# Mutational analysis of a minibinder against the Brucella abortus ATP synthase epsilon chain

The target is the epsilon chain of Brucella abortus ATP synthase, a subunit of the enzyme's central stalk. The site lies mainly on its β-strands and connecting loops, with a further contribution from its helices.

Target sequence: MAQAFQFELVSPERLLLSAQVTEVVIPGSEGYLTALAGHSPLMTTIMPGVVSVKLADGKTDSYVVFGGFADITPQGCTVLAESATHVDDIDPADIQHRIDHARKVLEDASSNEHRTKAEIFLHQLMTLQGAILPA

The starting design is a three-helix minibinder of 67 residues: MEELLSELTEYAEEDPDLGERLMDIFKKIRDYFKENPDGDDDENEKFIKSIKKDFKEELEDFKKANQ

Structure prediction before any mutation:
Amino acid sequence: MAQAFQFELVSPERLLLSAQVTEVVIPGSEGYLTALAGHSPLMTTIMPGVVSVKLADGKTDSYVVFGGFADITPQGCTVLAESATHVDDIDPADIQHRIDHARKVLEDASSNEHRTKAEIFLHQLMTLQGAILPA
Amino acid sequence: MEELLSELTEYAEEDPDLGERLMDIFKKIRDYFKENPDGDDDENEKFIKSIKKDFKEELEDFKKANQ
């Protein structure tokens, strides 16, 4: 049996999930990562993408996030989202508005470092849009 | 609020101490909603305003320290 651990998904305006889970998949700054019980301590920024969980009862659930942090410890994992929405509630127009805004941020970037970060962020939003919307 | 957090998140990538302070604020959010699952809209709005203030102060403090 997979070992359960506490997972919490928090945004500034609400607690979206607080449950025992056996697996969490997170869109980290270096790519998607998987957290299991006993994972070494890690704090990472979150890119636009999907947070997926496997609940202790065997069900899976998914949330769309648009940035934030993850705090992973051997005892639990907390995703601290700037904005998060359950996958069933996502509005395609909101994703498009976020893409439009990210393009503007890229256009206004003042340094090569800012431009590179903005390009990566925009790319992750576009990948997310493609993953959620039918082709 | 989201724009404020986006700016802080970018800074926190390169400043672990800021990252930890932001984590502390998010833990306050988590604890509030765990302890107040049936809180009314007025109480929640006051709390969220206090949280926004906390994030603004962190941004201001970060910018001052890096002048």
């Amino acid at each position: 049996m997979a070992q359960a651990f506490q997972f919490e998904l928090v945004s500034p305006e609400r607690l979206l999930l607080s449950a025992q889970v056996t697996e969490v998949v997170i869109p980290g700054s270096e790519g998607y990562l998987t957290a299991l019980a006993g994972h070494s301590p890690l704090m990472t920024t979150i890119m636009p993408g999907v947070v997926s969980v496997k609940l202790a009862d065997g069900k899976t659930d998914s949330y769309v996030v648009f940035g934030g942090f993850a705090d992973i410890t051997p005892q639990g994992c907390t995703v601290l989202a700037e904005s998060a929405t359950h996958v069933d509630d996502i509005d395609p127009a909101d994703i498009q508005h976020r893409i439009d805004h990210a393009r503007k941020v890229l256009e206004d970037a003042s340094s090569n470092e800012h431009r590179t970060k903005a390009e990566i962020f925009l790319h992750q939003l576009m990948t997310l849009q493609g993953a959620i919307l039918p082709a | 609020m989201e724009e404020l957090l986006s700016e802080l998140t970018e800074y926190a990538e390169e400043d672990p101490d800021l990252g930890e302070r932001l984590m502390d604020i998010f833990k306050k959010i988590r604890d509030y909603f765990k302890e107040n699952p049936d809180g009314d809209d007025d109480e929640n709005e006051k709390f969220i305003k206090s949280i926004k203030k906390d994030f603004k102060e962190e941004l201001e403090d970060f910018k001052k320290a890096n002048q």

All structures and binding outcomes described here are computed rather than measured. Each variant is made from, and compared with, the working design, meaning the best design up to that point. Mutations always refer to the binder.

## F26→L

Consider F26→L, which is predicted to help binding. In binder helix 2, phenylalanine rests against target L80, whereas leucine also meets target V10 and T78. The smaller, branched side chain probably fits this strand surface more easily. The variant becomes the working design.

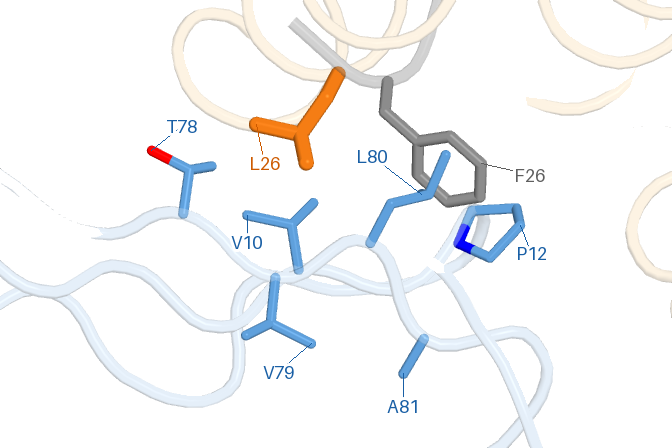
F26→L, with the old side chain gray, the new one orange, and target residues including V10, T78 and L80 blue. These views use one predicted model apiece and draw its polar contacts as dashes; the description keeps to bonds found in a majority of the models.

## S6→Q/L26→F/I48→N

Following S6→Q/L26→F/I48→N, predicted binding is slightly reduced. Binder Q6 gains a backbone hydrogen bond with target E82, and N48 trades packing on target E13 for a hydrogen bond to the target P12 backbone. Phenylalanine keeps leucine's partners, so the contacts do not readily explain the decline.

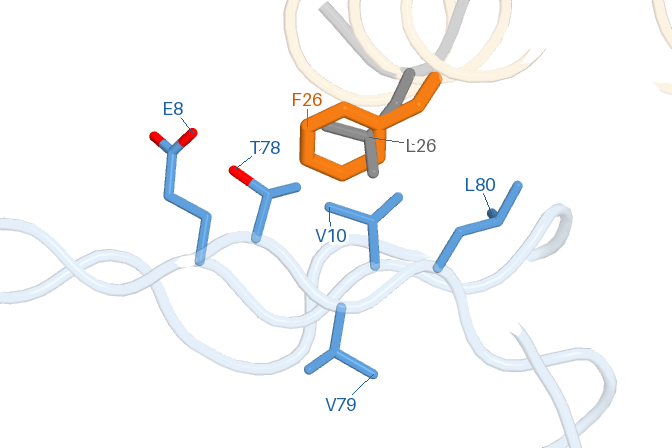
L26→F beside target V10, T78 and L80.

## G19→R/I48→E/I51→A

Modeled here is G19→R/I48→E/I51→A, which appears to impair binding. Arginine reaches target M43 and F69, which glycine only grazes, and position 51 has no stable target contact. Binder E48, however, puts a negative charge near target E13. Repulsion may contribute, as may the lost hydrogen bond between binder T9 and target E82.

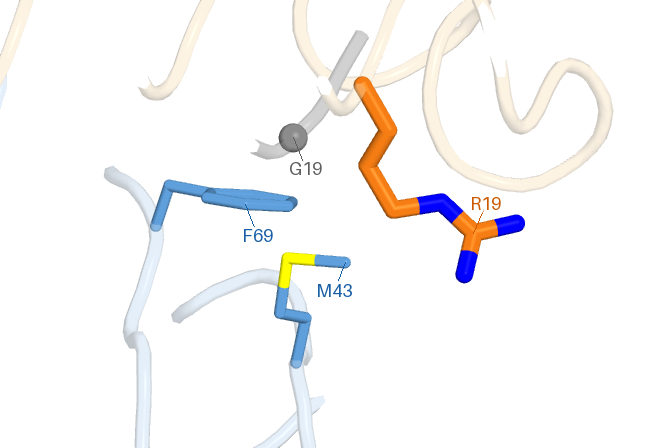
G19→R beside target M43 and F69.

## S6→N/E10→Y/L26→Y

For S6→N/E10→Y/L26→Y, the prediction is slightly unfavorable. Asparagine hydrogen-bonds to target E82, but binder position 10 loses its salt bridge to target K117. Binder Y26 leaves target V10 and T78 and bonds to the backbone of target A81. The new hydrogen bonds apparently fail to offset the losses.

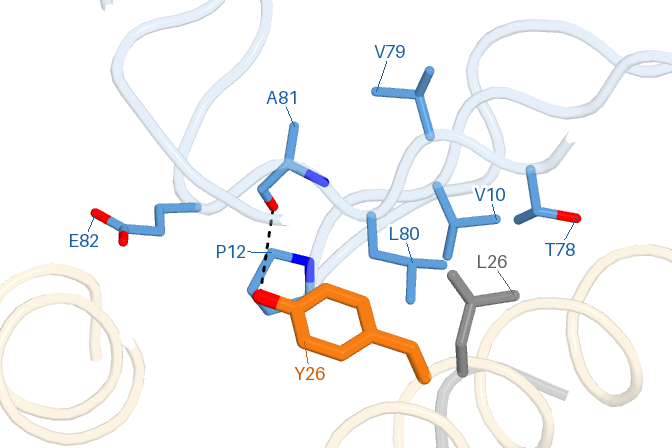
L26→Y among target V10, T78, L80 and A81.

## L26→Y/I48→L/I51→M

The binder bearing L26→Y/I48→L/I51→M is expected to bind slightly less well than the working design. Binder L48 preserves the packing on target E13, and M51 forms no lasting target contact. Tyrosine again abandons target V10 and T78, here for P12 and A81, making it a plausible but unisolated cause.

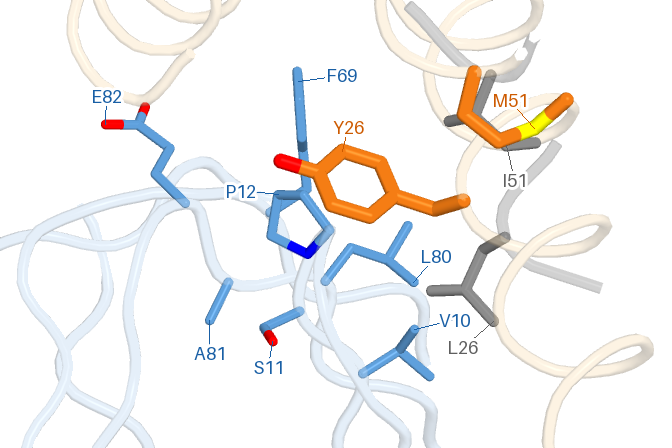
L26→Y/I51→M with target V10, P12, L80 and A81.

## T9→R/G19→M/F33→Y

Grafting T9→R/G19→M/F33→Y onto the working design greatly improves its predicted grip. Arginine replaces threonine's hydrogen bond to target E82 with a salt bridge and extends the packing to target T45, G67 and F121. Methionine lies against target M43 and T44, where glycine has no side chain to offer. Tyrosine retains target E13 and R14, adds P12 and L15, and hydrogen-bonds to the target backbone at P12 and E13.

Fuller coverage of the site probably underlies the gain, although no single mutation can be credited. All three are carried forward.

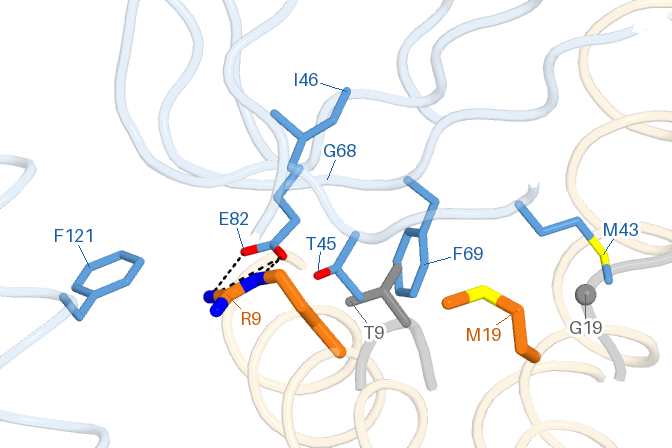
T9→R/G19→M with target M43, T45, F69, E82 and F121.

## R9→E

Consider R9→E, which leaves predicted binding about the same. Glutamate exchanges the salt bridge for a like charge near target E82, yet still lies along target T45, G67 and F69 and bonds to the target G68 backbone. This suggests that reach and packing matter more here than charge. The working design keeps arginine.

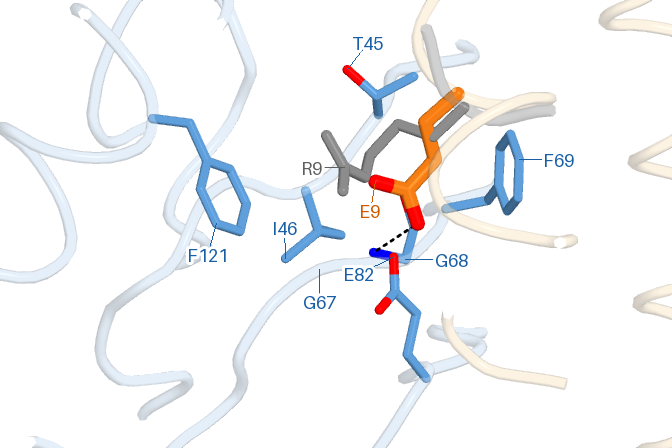
R9→E among target T45, G68, F69 and E82.

## Y11→L/E13→V/K27→L

Following Y11→L/E13→V/K27→L, computed binding is essentially unaltered. Binder position 11 has no consistent target partner, valine only brushes target T45 where glutamate packs, and L27 gives up the salt bridge to target D71. These interactions seem dispensable, though the variant is not adopted.

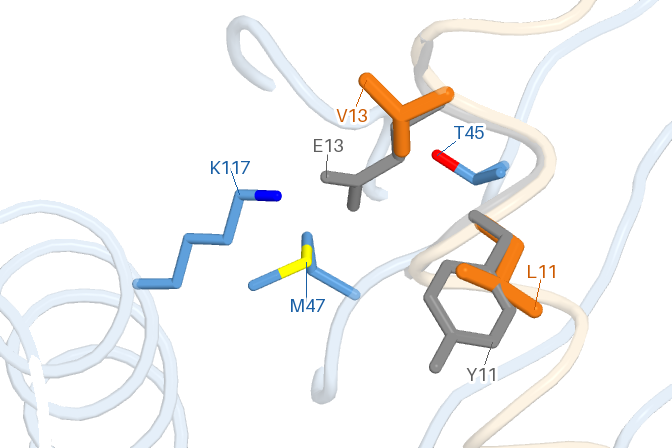
Y11→L/E13→V with target T45, M47 and K117.

## L5→H/S6→N/K34→L/I48→G

The modeled combination L5→H/S6→N/K34→L/I48→G appears to impair binding severely. Histidine bonds to target E82 but loses leucine's hydrophobic contact with target P12 and F69. Binder L34 forfeits the salt bridge to target E8, and glycine the packing on target E13. Asparagine's new contact with target F121 seemingly cannot compensate.

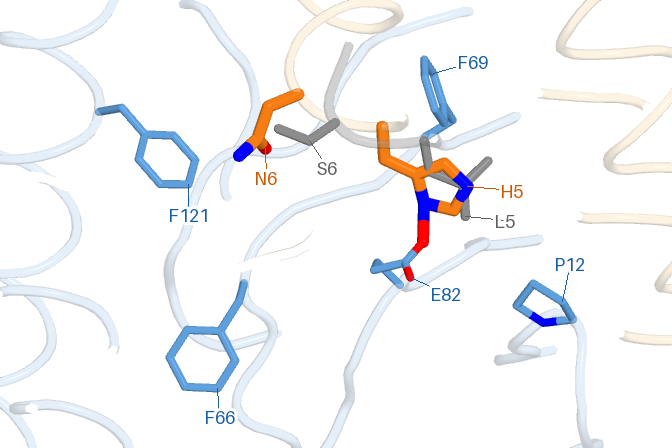
L5→H/S6→N with target P12, F69, E82 and F121.

## E20→R/K27→L/I48→L

For E20→R/K27→L/I48→L, the prediction is no appreciable effect. Arginine contacts target M43 as glutamate does, and binder position 48 shifts from target E13 to P12. The salt bridge to target D71 again disappears without evident cost. The working design stands.

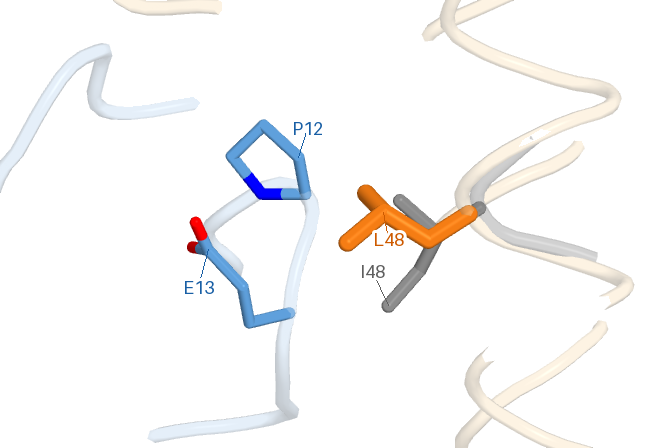
I48→L beside target P12 and E13.

## R9→T/M19→E/M23→I/L26→Y

The binder bearing R9→T/M19→E/M23→I/L26→Y is predicted to bind far less well than the working design. Threonine no longer reaches target T45, G67 or F121, and glutamate leaves target M43 and T44 for F69. Isoleucine loses target A70 and D71, while tyrosine again turns toward target A81. Undoing the packing gained at binder positions 9 and 19 may account for part of the drop.

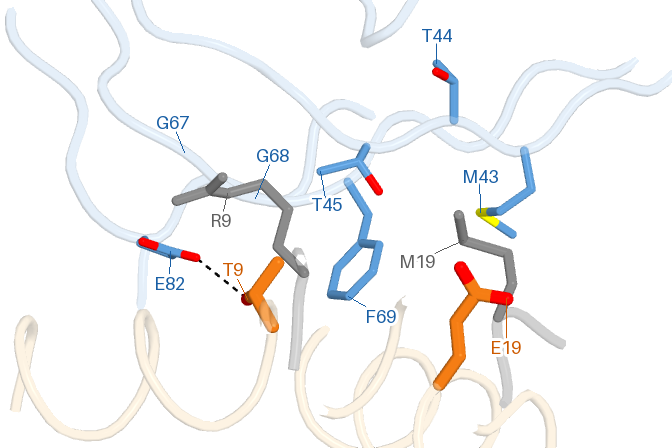
R9→T/M19→E with target M43, T44, T45, F69 and E82.

## E20→R

Grafting E20→R alone onto the working design leaves its predicted grip about unchanged. Arginine merely skims target M43, against which glutamate packs, so this position seems tolerant of either charge. The variant is not adopted.

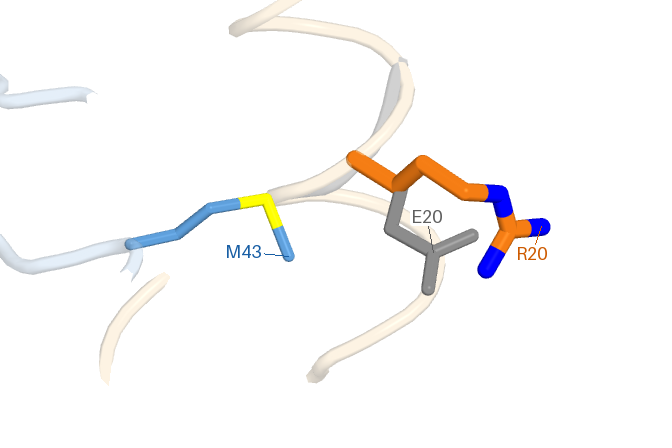
E20→R beside target M43.

## M19→N/L22→V/Y33→N/K34→H

Consider M19→N/L22→V/Y33→N/K34→H, which is predicted to hurt binding greatly. Valine maintains contact with target F69, but both asparagines make only glancing contact, giving up methionine's packing and tyrosine's hold on the target P12–L15 segment. Histidine loses the salt bridge to target E8. Helix 2 is probably weakened at both ends of its binding face.

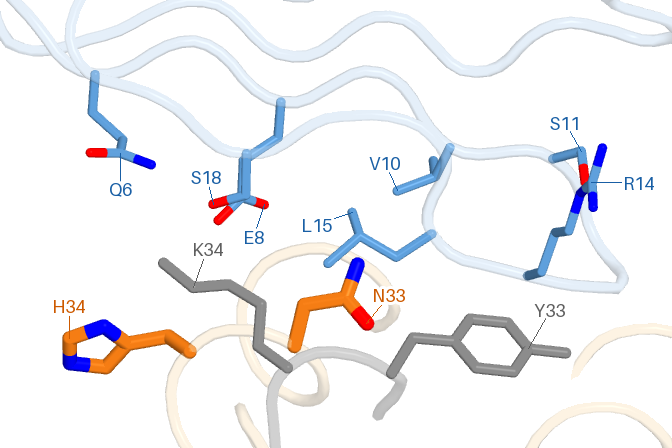
Y33→N/K34→H with target E8, V10, R14 and L15.

## E10→Y/M23→D/K27→Y/Y33→R

Following E10→Y/M23→D/K27→Y/Y33→R, predicted binding is reduced. Binder Y10 rests on target H114 and K117, and Y27 hydrogen-bonds to target D71. Aspartate, however, loses methionine's contact with target F69 and A70 and sits near the like-charged target D71. Arginine keeps the backbone bond to target P12 but not that to E13. Either change could outweigh the gains.

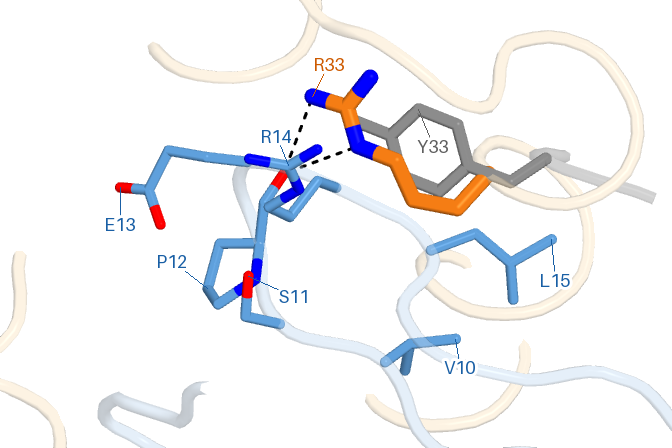
Y33→R beside target P12, E13, R14 and L15.

## E20→R/L22→I/G39→A/E60→D

Modeled in this case is E20→R/L22→I/G39→A/E60→D, which appears to enhance binding slightly. Isoleucine meets target F69 as leucine does, arginine loosens the contact with target M43, and binder positions 39 and 60 have no stable target partners. The contacts do not explain the gain. All four mutations enter the working design.

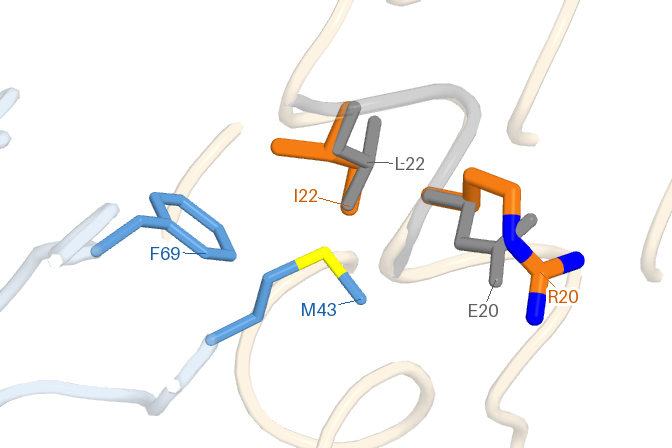
E20→R/L22→I with target M43 and F69.

## L26→F

For L26→F, the prediction is unfavorable, and leucine stays. The ring keeps target F69 and L80 but exchanges T78 for P12 and A81, while binder L5 loses target P12 and F69. The bulkier residue may disturb the neighboring packing of helix 1.

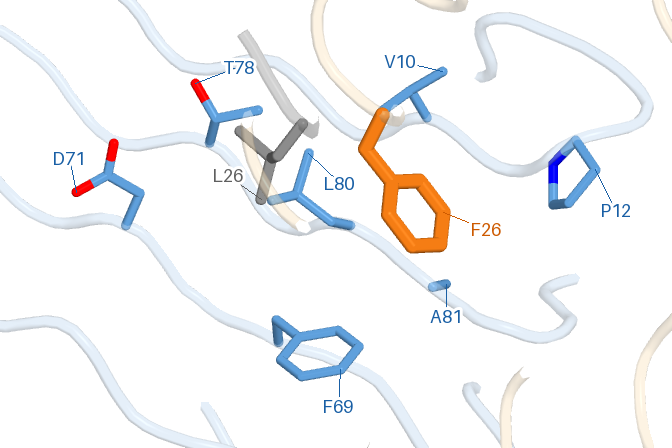
L26→F among target P12, F69, T78, L80 and A81.

## The final design and what the target favors

The best design carries T9→R/G19→M/E20→R/L22→I/F26→L/F33→Y/G39→A/E60→D. It is predicted to bind far better than the start, and its interface is modeled with confidence.

Final sequence: MEELLSELREYAEEDPDLMRRIMDILKKIRDYYKENPDADDDENEKFIKSIKKDFKEELDDFKKANQ

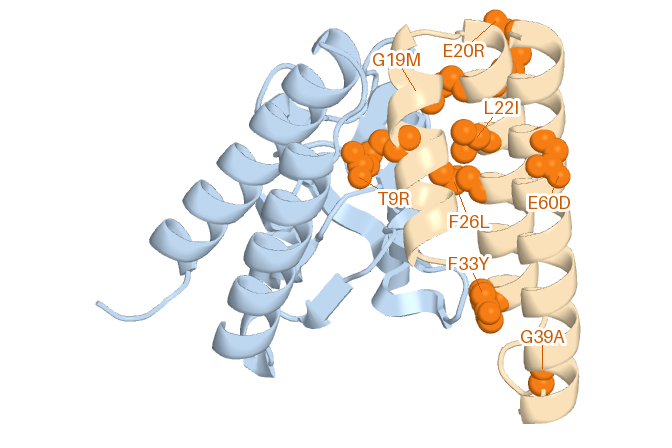
The final complex, with the target pale blue, the binder pale orange and side chains that differ from the start as orange spheres.

The predictions favor a hydrophobic center in which binder L5, M19, I22, M23, L26 and I29 cover target V10, P12, M43, F69 and L80. The clearest preference is for leucine at position 26, where phenylalanine fares worse in isolated comparisons and every variant with tyrosine also falls short.

Around this center, they favor a long side chain of either charge at binder position 9, lying across target T45 and F69. On the evidence of combined mutations, they also favor methionine at 19, a tyrosine at 33 that bonds to the target P12–E13 backbone, a lysine at 34 facing target E8, and isoleucine or leucine at 48. Binder positions 11, 13, 20 and 27 appear tolerant.

The predictions disfavor aromatic rings at binder position 26 and, less certainly, polar replacements at 5, 19 and 23, short side chains at 9 and 33, and acidic residues at 23 or 48, beside target D71 and E13.